The starting design was a 70-residue minibinder against a MarR family transcriptional regulator from Sanguibacter. All structures and binding effects described here were computed, not measured, and may be mistaken.

Target sequence: MTPAPPTPSEAVEREAIMRQLVAAQHVWETTITPRMIGQLLTFPLTIQQLKVLAILVTDPRGNTAQGLATAIGVSLATMSGILDRLGNQGMLTRTEDPNDHRVRRVVATPQGRETVQRLFTTKPEMDRMPLDRMALDDVRALLQGVQAMVRAMGDDPTPPGTLPDDAPAG

Starting binder: SKEEIKEELKELEYYIKKFLARHSFVKKLLKEHGDKFSKKQQKILQEIADANLFYAEIFTIKYNGVKKQL

A model of the two together, with the target as the first chain:
């Protein structure tokens, strides 16, 4: 509720600013959903499978199932299942150690190596908020605006855990 | 060469530290202020934290592999 009705010019300005803030909220939500998550979704592999494959690619001689299980911290039985699924997807093959045919080794395929290389194209700066590229005055204005929004949310009668005198930090 | 390997390790260490710092920042944000975000925003923040930890682990795996070349 406003204490005095806004002038027509003030009402137009407020509406334009509110549309920009709604758009900024949408940008905020999509900026927090980083390209890193989007890239992970393009892999037909679980996080655990990607870790195993990454370890395997570090040594061109490959690894043993026990070595991989130890490196990941899982049981040999769990690792065997992971390796079976990666093999079925064409990401690795099993072979015999050239110096001891009784030793089974796991080696990444060219497809597996390419998959791991895509992970290393991700840089930490790719999806971070651009606060370090903003002028200091703009960062201050953002903080002021966020703090004002938090104070206004404290008067919201709807969400649990919001108190009239409790302002969420931004 | 050993100099090239050391430079690669330095770059990898930089990336690992950045991913871990962002992971820690987002986890702290969720722990201390998470209830002040919508459920959708909380889920997105958790996914960001998890992705940063994953990439820190992946780059650590590469770091260790490269280090063996010294």
């Amino acid at each position: 509720m406003t204490p005095a009705p806004p002038t027509p010019s003030e009402a137009v300005e407020r509406e334009a600013i509110m549309r920009q803030l709604v758009a900024a909220q949408h940008v905020w939500e999509t900026t927090i959903t980083p390209r890193m998550i989007g890239q992970l979704l393009t892999f037909p592999l679980t996080i655990q499978q990607l870790k195993v494959l990454a370890i395997l690619v570090t040594d061109p001689r490959g690894n043993t199932a026990q070595g991989l299980a130890t490196a990941i911290g899982v049981s040999l039985a769990t690792m065997s299942g992971i390796l079976d699924r990666l093999g079925n997807q064409g990401m690795l093959t099993r072979t015999e150690d050239p110096n001891d045919h009784r030793v089974r080794r796991v080696v990444a395929t060219p497809q597996g190596r390419e998959t791991v290389q895509r992970l290393f194209t991700t840089k930490p700066e790719m999806d971070r908020m651009p606060l370090d590229r903003m002028a200091l005055d703009d960062v201050r204005a953002l903080l002021q605006g966020v703090q004002a929004m938090v104070r206004a949310m404290g008067d919201d009668p709807t969400p649990p855990g919001t108190l009239p005198d409790d302002a969420p930090a931004g | 060469s050993k100099e090239e390997i050391k430079e690669e390790l330095k770059e990898l260490e930089y990336y690992i530290k950045k991913f871990l710092a962002r992971h820690s920042f987002v986890k702290k944000l969720l722990k201390e202020h998470g209830d002040k975000f919508s459920k959708k925003q909380q889920k997105i923040l958790q996914e960001i934290a998890d992705a940063n930890l994953f990439y820190a682990e992946i780059f650590t795996i590469k770091y260790n592999g490269v280090k063996k070349q010294l």

The binder sat on the target with two helices. From the first, Tyr15, Lys18, Phe19 and Arg22 gathered around target Pro124, while Tyr14 hydrogen-bonded to target Glu125. The second laid Phe54, Tyr55, Ile58, Phe59 and Ile61 across a largely hydrophobic surface that included target Leu40, Ile55, Leu119 and Phe120. Each trial was compared with its parent, the best design up to that point.

## Trial 1: positions 22 and 61

Binder Arg22 to Val was paired with Ile61 to Gln. The arginine had packed on target Pro124 and hydrogen-bonded to its backbone, and the isoleucine had rested on target Ala54 and Ile55. Predicted affinity fell sharply, and the variant could not be placed reliably. Valine cannot make that hydrogen bond and glutamine is polar for its patch, so either could have been responsible.

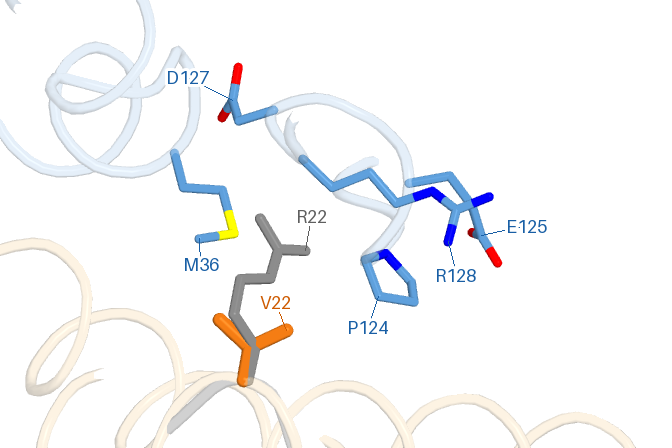
Arg22 to Val near target Pro124 and Arg128, overlaid on the parent's pose, with the old side chain gray, the new one orange and target residues blue. Only one of the repeated predictions is pictured each time, with dashes for its possible hydrogen bonds; the text counts only contacts that most of the models share.

## Trial 2: position 19

Binder Phe19, which lay against target Met36, Lys123 and Pro124, was changed to Gln. Predicted affinity stayed about level, and the parent was retained. The glutamine only grazed target Met126, and in a shifted pose binder Arg22 lost its backbone hydrogen bond. New packing by binder Arg22, Ala51 and Tyr55 may have compensated.

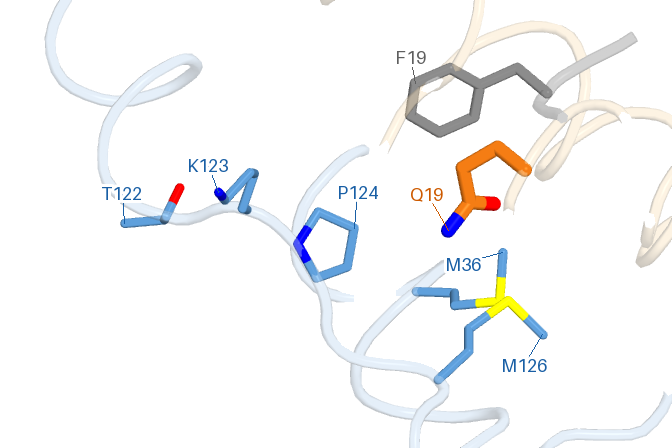
Phe19 to Gln, with target Met36, Lys123, Pro124 and Met126.

## Trial 3: position 47

Glu47 to Asp shortened a second-helix side chain that only brushed target Ile37. There was little change in predicted affinity, and the mutation was not kept. Although the pose moved, the aspartate was just as peripheral, suggesting that little depended on its length.

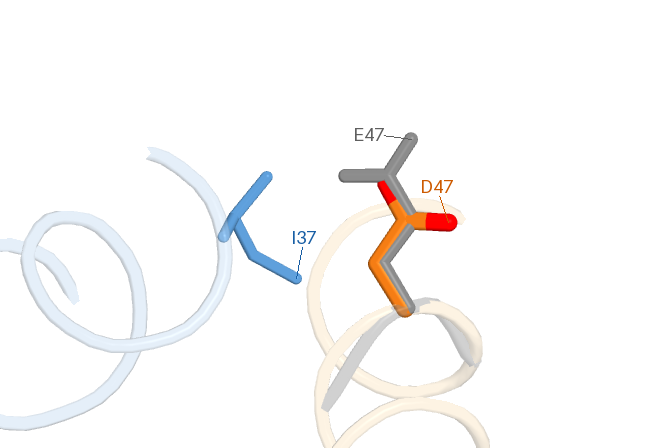
Glu47 to Asp beside target Ile37, with the parent overlaid on the new pose.

## Trial 4: position 18

Lys18 to Glu reversed the charge of a binder residue packed on target Pro124. Predicted affinity rose, making this the new parent. The pose shifted, but the glutamate still met the same proline. A negative charge may suit a stretch bearing target Lys123 and Arg128, though no new salt bridge appeared to confirm that.

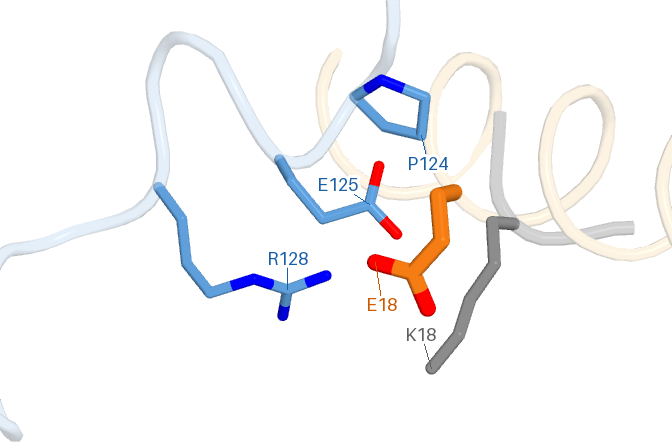
Lys18 to Glu, with target Pro124, Glu125 and Arg128.

## Trial 5: positions 41 and 54

Gln41 to Asp came with Phe54 to Leu. Binder Gln41 had no consistent partner, whereas Phe54 touched target Leu40, Ile47, Leu50, Lys51 and Leu119. The pair brought a steep fall in predicted affinity and left no dependable pose. Leucine may have underfilled the ring's pocket, but aspartate, a poor helix former, could also have contributed.

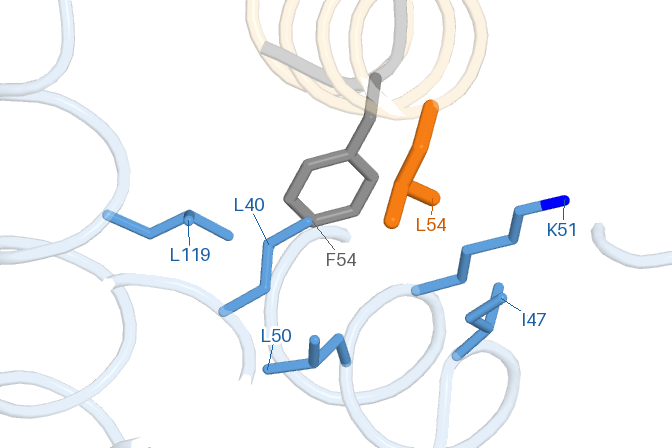
Phe54 to Leu among target Leu40, Ile47, Leu50, Lys51 and Leu119.

## Trial 6: position 59

Phe59 to Trp enlarged a binder ring that packed on target Phe120. Predicted affinity rose, and the mutation was carried forward. The tryptophan kept Phe120, reached target Thr122 and Lys123, and hydrogen-bonded to the Thr122 backbone. Its broader ring and indole NH, a donor that phenylalanine lacks, probably explain the gain. Elsewhere, binder Phe37 picked up target Met153, while binder Phe19 left target Met36.

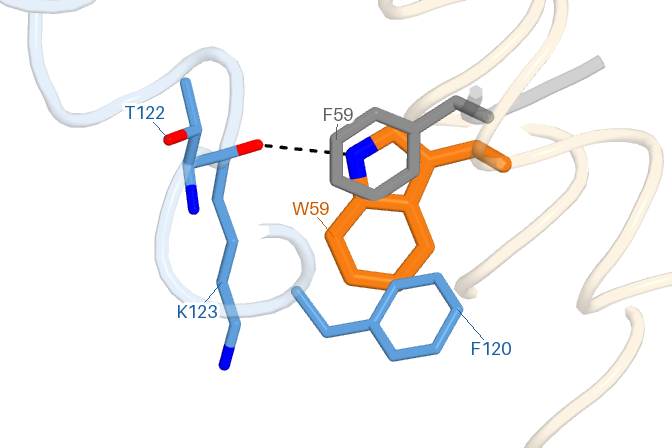
Phe59 to Trp, with target Phe120, Thr122 and Lys123.

## Trial 7: positions 15 and 19

Binder Tyr15 to His and Phe19 to Tyr were made together. Both old rings had packed on target Lys123 and Pro124, with Phe19 also touching Thr122. Predicted affinity fell a long way, and no convincing pose emerged. Both replacements were more polar and might have packed less well on the loop, but this trial could not separate them.

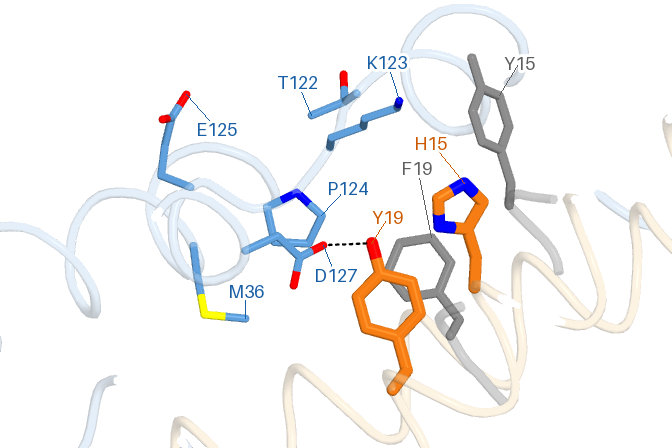
Tyr15 to His and Phe19 to Tyr around target Thr122, Lys123 and Pro124.

## Trial 8: position 22

Arg22 to Met removed the binder side chain that packed and hydrogen-bonded at target Pro124, close to the like charge of target Arg128. A large fall in predicted affinity followed. The binder moved, leaving the methionine against target Trp28. Like the earlier valine, methionine has no side-chain donor, so the backbone hydrogen bond was probably worth more than any relief from repulsion.

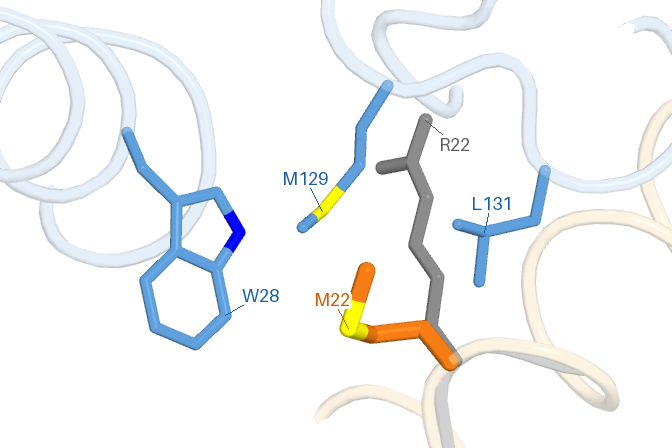
Arg22 to Met near target Trp28, with the parent overlaid on the new pose.

## Trial 9: positions 15 and 52

Tyr15 to Trp was combined with Asn52 to Glu. In the parent, Tyr15 leaned on target Lys123 and Pro124, and Asn52 on target Met36. Predicted affinity fell heavily. The tryptophan only skimmed Lys123, and the glutamate hardly reached Met36. The shifted binder gained a salt bridge from its Glu11 to target Lys123 but lost the Arg22 hydrogen bond. Either the added bulk or a charge beside methionine could have displaced it.

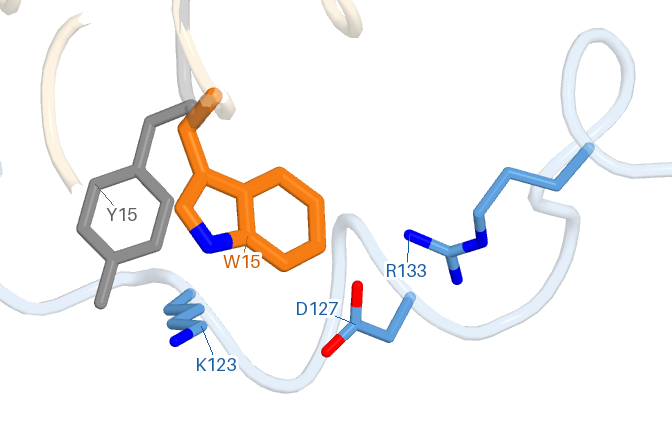
Tyr15 to Trp near target Lys123 and Asp127, with the parent overlaid on the new pose.

## Trial 10: position 18

Glu18 to Leu put a hydrophobic side chain where the binder's glutamate met target Pro124. Predicted affinity fell sharply. Leucine found no lasting contact, and as the pose shifted, binder Tyr15, Phe19 and Arg22 each lost a contact with the loop. Since glutamate had now outperformed both lysine and leucine, its negative charge seemed useful in itself.

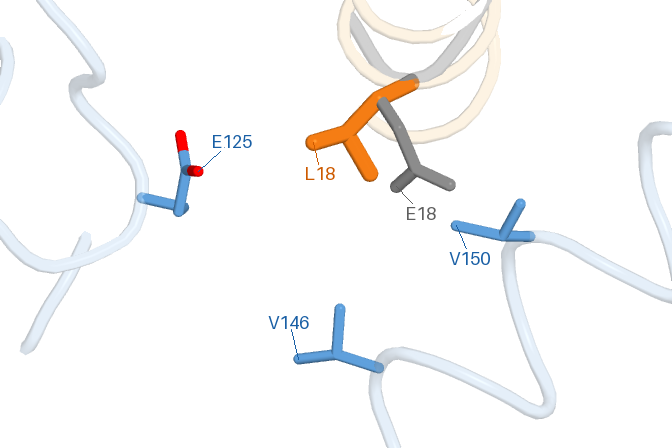
Glu18 to Leu with target Glu125, Val146 and Val150, the parent overlaid on the new pose.

## Trial 11: position 19

Phe19 to Tyr was made alone, adding a hydroxyl to the binder ring that lay on target Thr122, Lys123 and Pro124. Predicted affinity held about steady, so the parent stood. The tyrosine hydrogen-bonded to the backbone of Thr122 and Lys123, perhaps only repaying the cost of stripping water from these groups. That tolerance pointed to His15 as the likelier problem in trial 7.

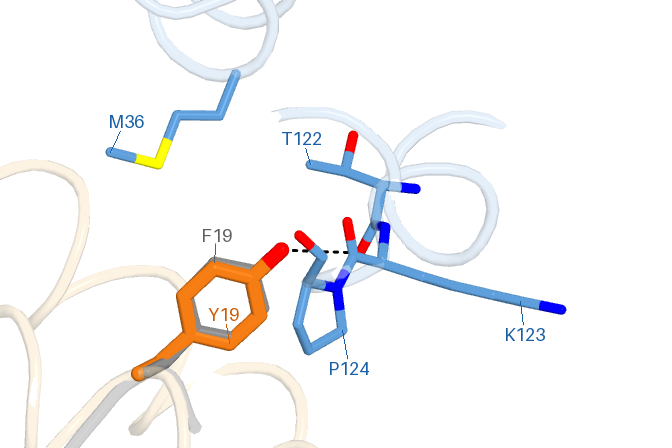
Phe19 to Tyr, with target Met36, Thr122, Lys123 and Pro124.

## Trial 12: positions 15 and 58

Tyr15 to Asp accompanied Ile58 to Gln. Binder Tyr15 had covered target Lys123 and Pro124, and Ile58 had packed on target Lys51, Leu119 and Phe120. Predicted affinity fell. The binder adopted a different pose, with the aspartate just brushing target Thr121 and the glutamine on target Ile55. Both mutations traded packing surface for polarity, and either might have unseated it.

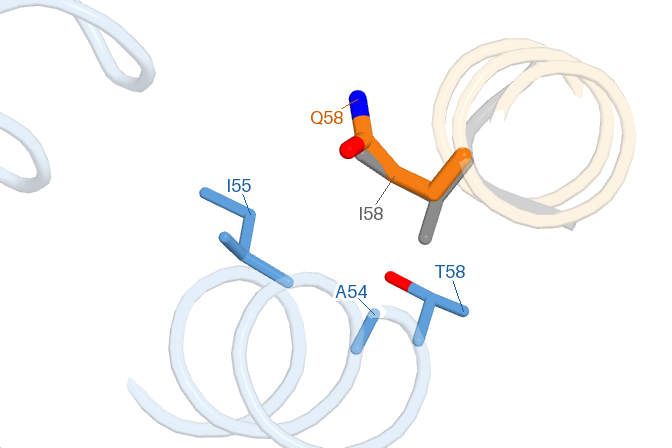
Ile58 to Gln near target Ala54, Ile55 and Thr58, with the parent overlaid on the new pose.

## Trial 13: positions 55 and 58

Tyr55 to Met and Ile58 to Met changed neighbouring turns of the binder's second helix. The tyrosine had packed on target Met36 and Thr122, hydrogen-bonding to the latter, while the isoleucine touched target Lys51, Leu119 and Phe120. Predicted affinity rose, and both mutations passed into the parent. Met55 gave up the hydrogen bond but added target Leu40 and Leu119, and Met58 kept the isoleucine's partners. Flexible, nonpolar chains may have fitted this surface more closely, though neither mutation was tested alone.

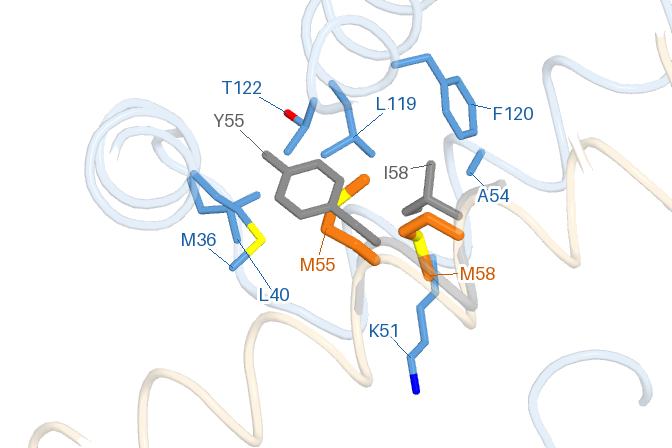
Tyr55 to Met and Ile58 to Met, with target Met36, Leu40, Lys51, Leu119, Phe120 and Thr122.

## Trial 14: positions 40 and 51

Lys40 to Glu was tried with Ala51 to Val. Binder Lys40 had no regular contact, and Ala51 sat just within reach of target Met36, Ile37 and Leu40. The result was a fall in predicted affinity. Glu40 stayed uninvolved, and Val51 packed on Met36 and Leu40, but binder Phe54 lost target Lys51. The branched valine may have crowded the interface, although the charge reversal could not be excluded.

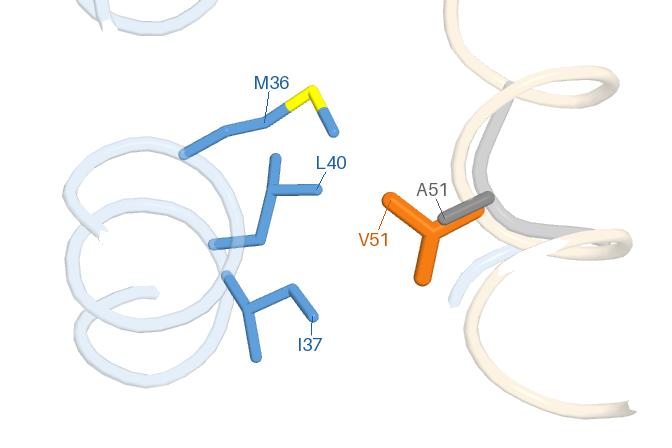
Ala51 to Val against target Met36, Ile37 and Leu40.

## Trial 15: position 15

Tyr15 to Gln replaced the binder ring resting on target Lys123 and Pro124. Predicted affinity fell steeply, with no trustworthy pose to inspect. This single mutation showed that the position mattered. Taken with the histidine, tryptophan and aspartate variants, it suggested that the loop suited tyrosine's particular size and flat face.

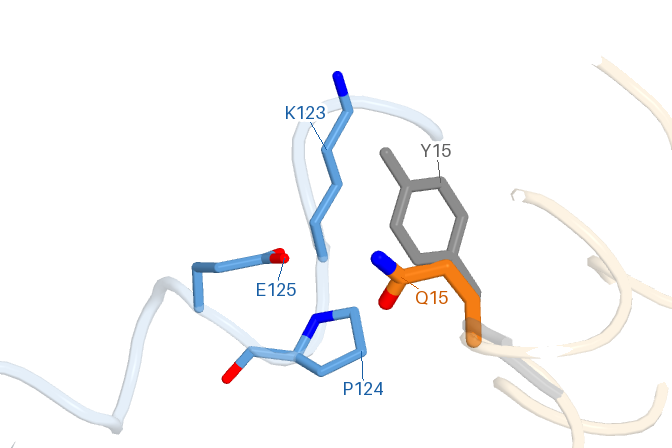
Tyr15 to Gln near target Lys123, Pro124 and Glu125, overlaid on the parent's pose.

## Trial 16: positions 52 and 57

Asn52 to Asp was paired with Glu57 to Gln. Binder Asn52 lightly touched target Met36, and Glu57 formed a salt bridge with target Lys51. Predicted affinity fell markedly. Gln57 still packed on the lysine but could not pair with its charge, while Asp52 remained at the fringe of Met36. Binder Tyr14 also lost a hydrogen bond to target Arg128. The missing salt bridge was a plausible cause, but so was the new acid at 52.

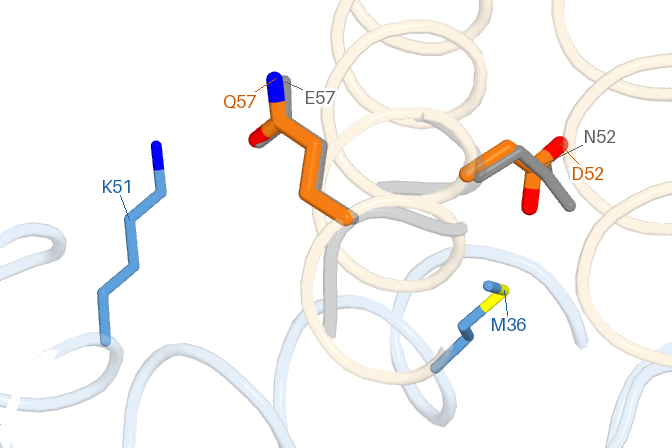
Glu57 to Gln and Asn52 to Asp, with target Lys51 and Met36.

## The final design

The best design came from trial 13 and carried Lys18 to Glu, Tyr55 to Met, Ile58 to Met and Phe59 to Trp. Its predicted affinity was far above that of the start, and its interface was modelled with confidence.

Final binder: SKEEIKEELKELEYYIKEFLARHSFVKKLLKEHGDKFSKKQQKILQEIADANLFMAEMWTIKYNGVKKQL

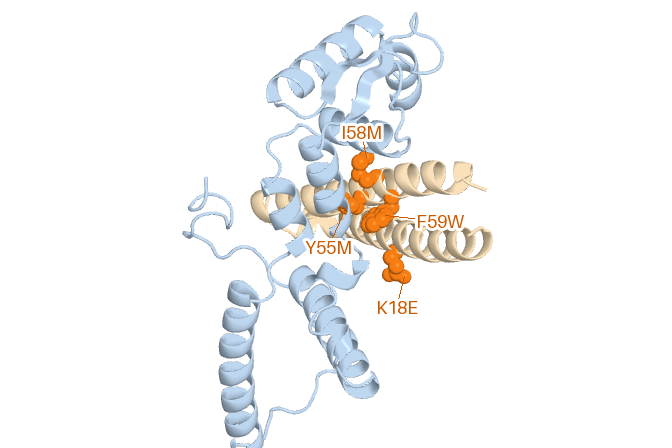
The final complex, with the target pale blue, the binder pale orange and the side chains that differ from the start as orange spheres.

At the target's Lys123 and Pro124 loop, the predictions favored tyrosine at binder position 15, glutamate at 18 and arginine at 22, where it could hydrogen-bond to the backbone. Position 19 was more forgiving, accepting phenylalanine, tyrosine or glutamine.

On the second helix, they favored tryptophan at 59, covering target Phe120 and bonding to the Thr122 backbone, and the pair of methionines at 55 and 58 against target Leu40, Leu119 and Phe120. With less certainty, since these were changed only in pairs, they supported keeping Phe54 in its pocket, Ile61 on target Ala54 and Ile55, Glu57 beside target Lys51, a small residue at 51 and a neutral one at 52. The changes to avoid, by these predictions, were replacing Tyr15, making position 18 or 22 hydrophobic, and probably putting polar side chains on the second helix's hydrophobic face.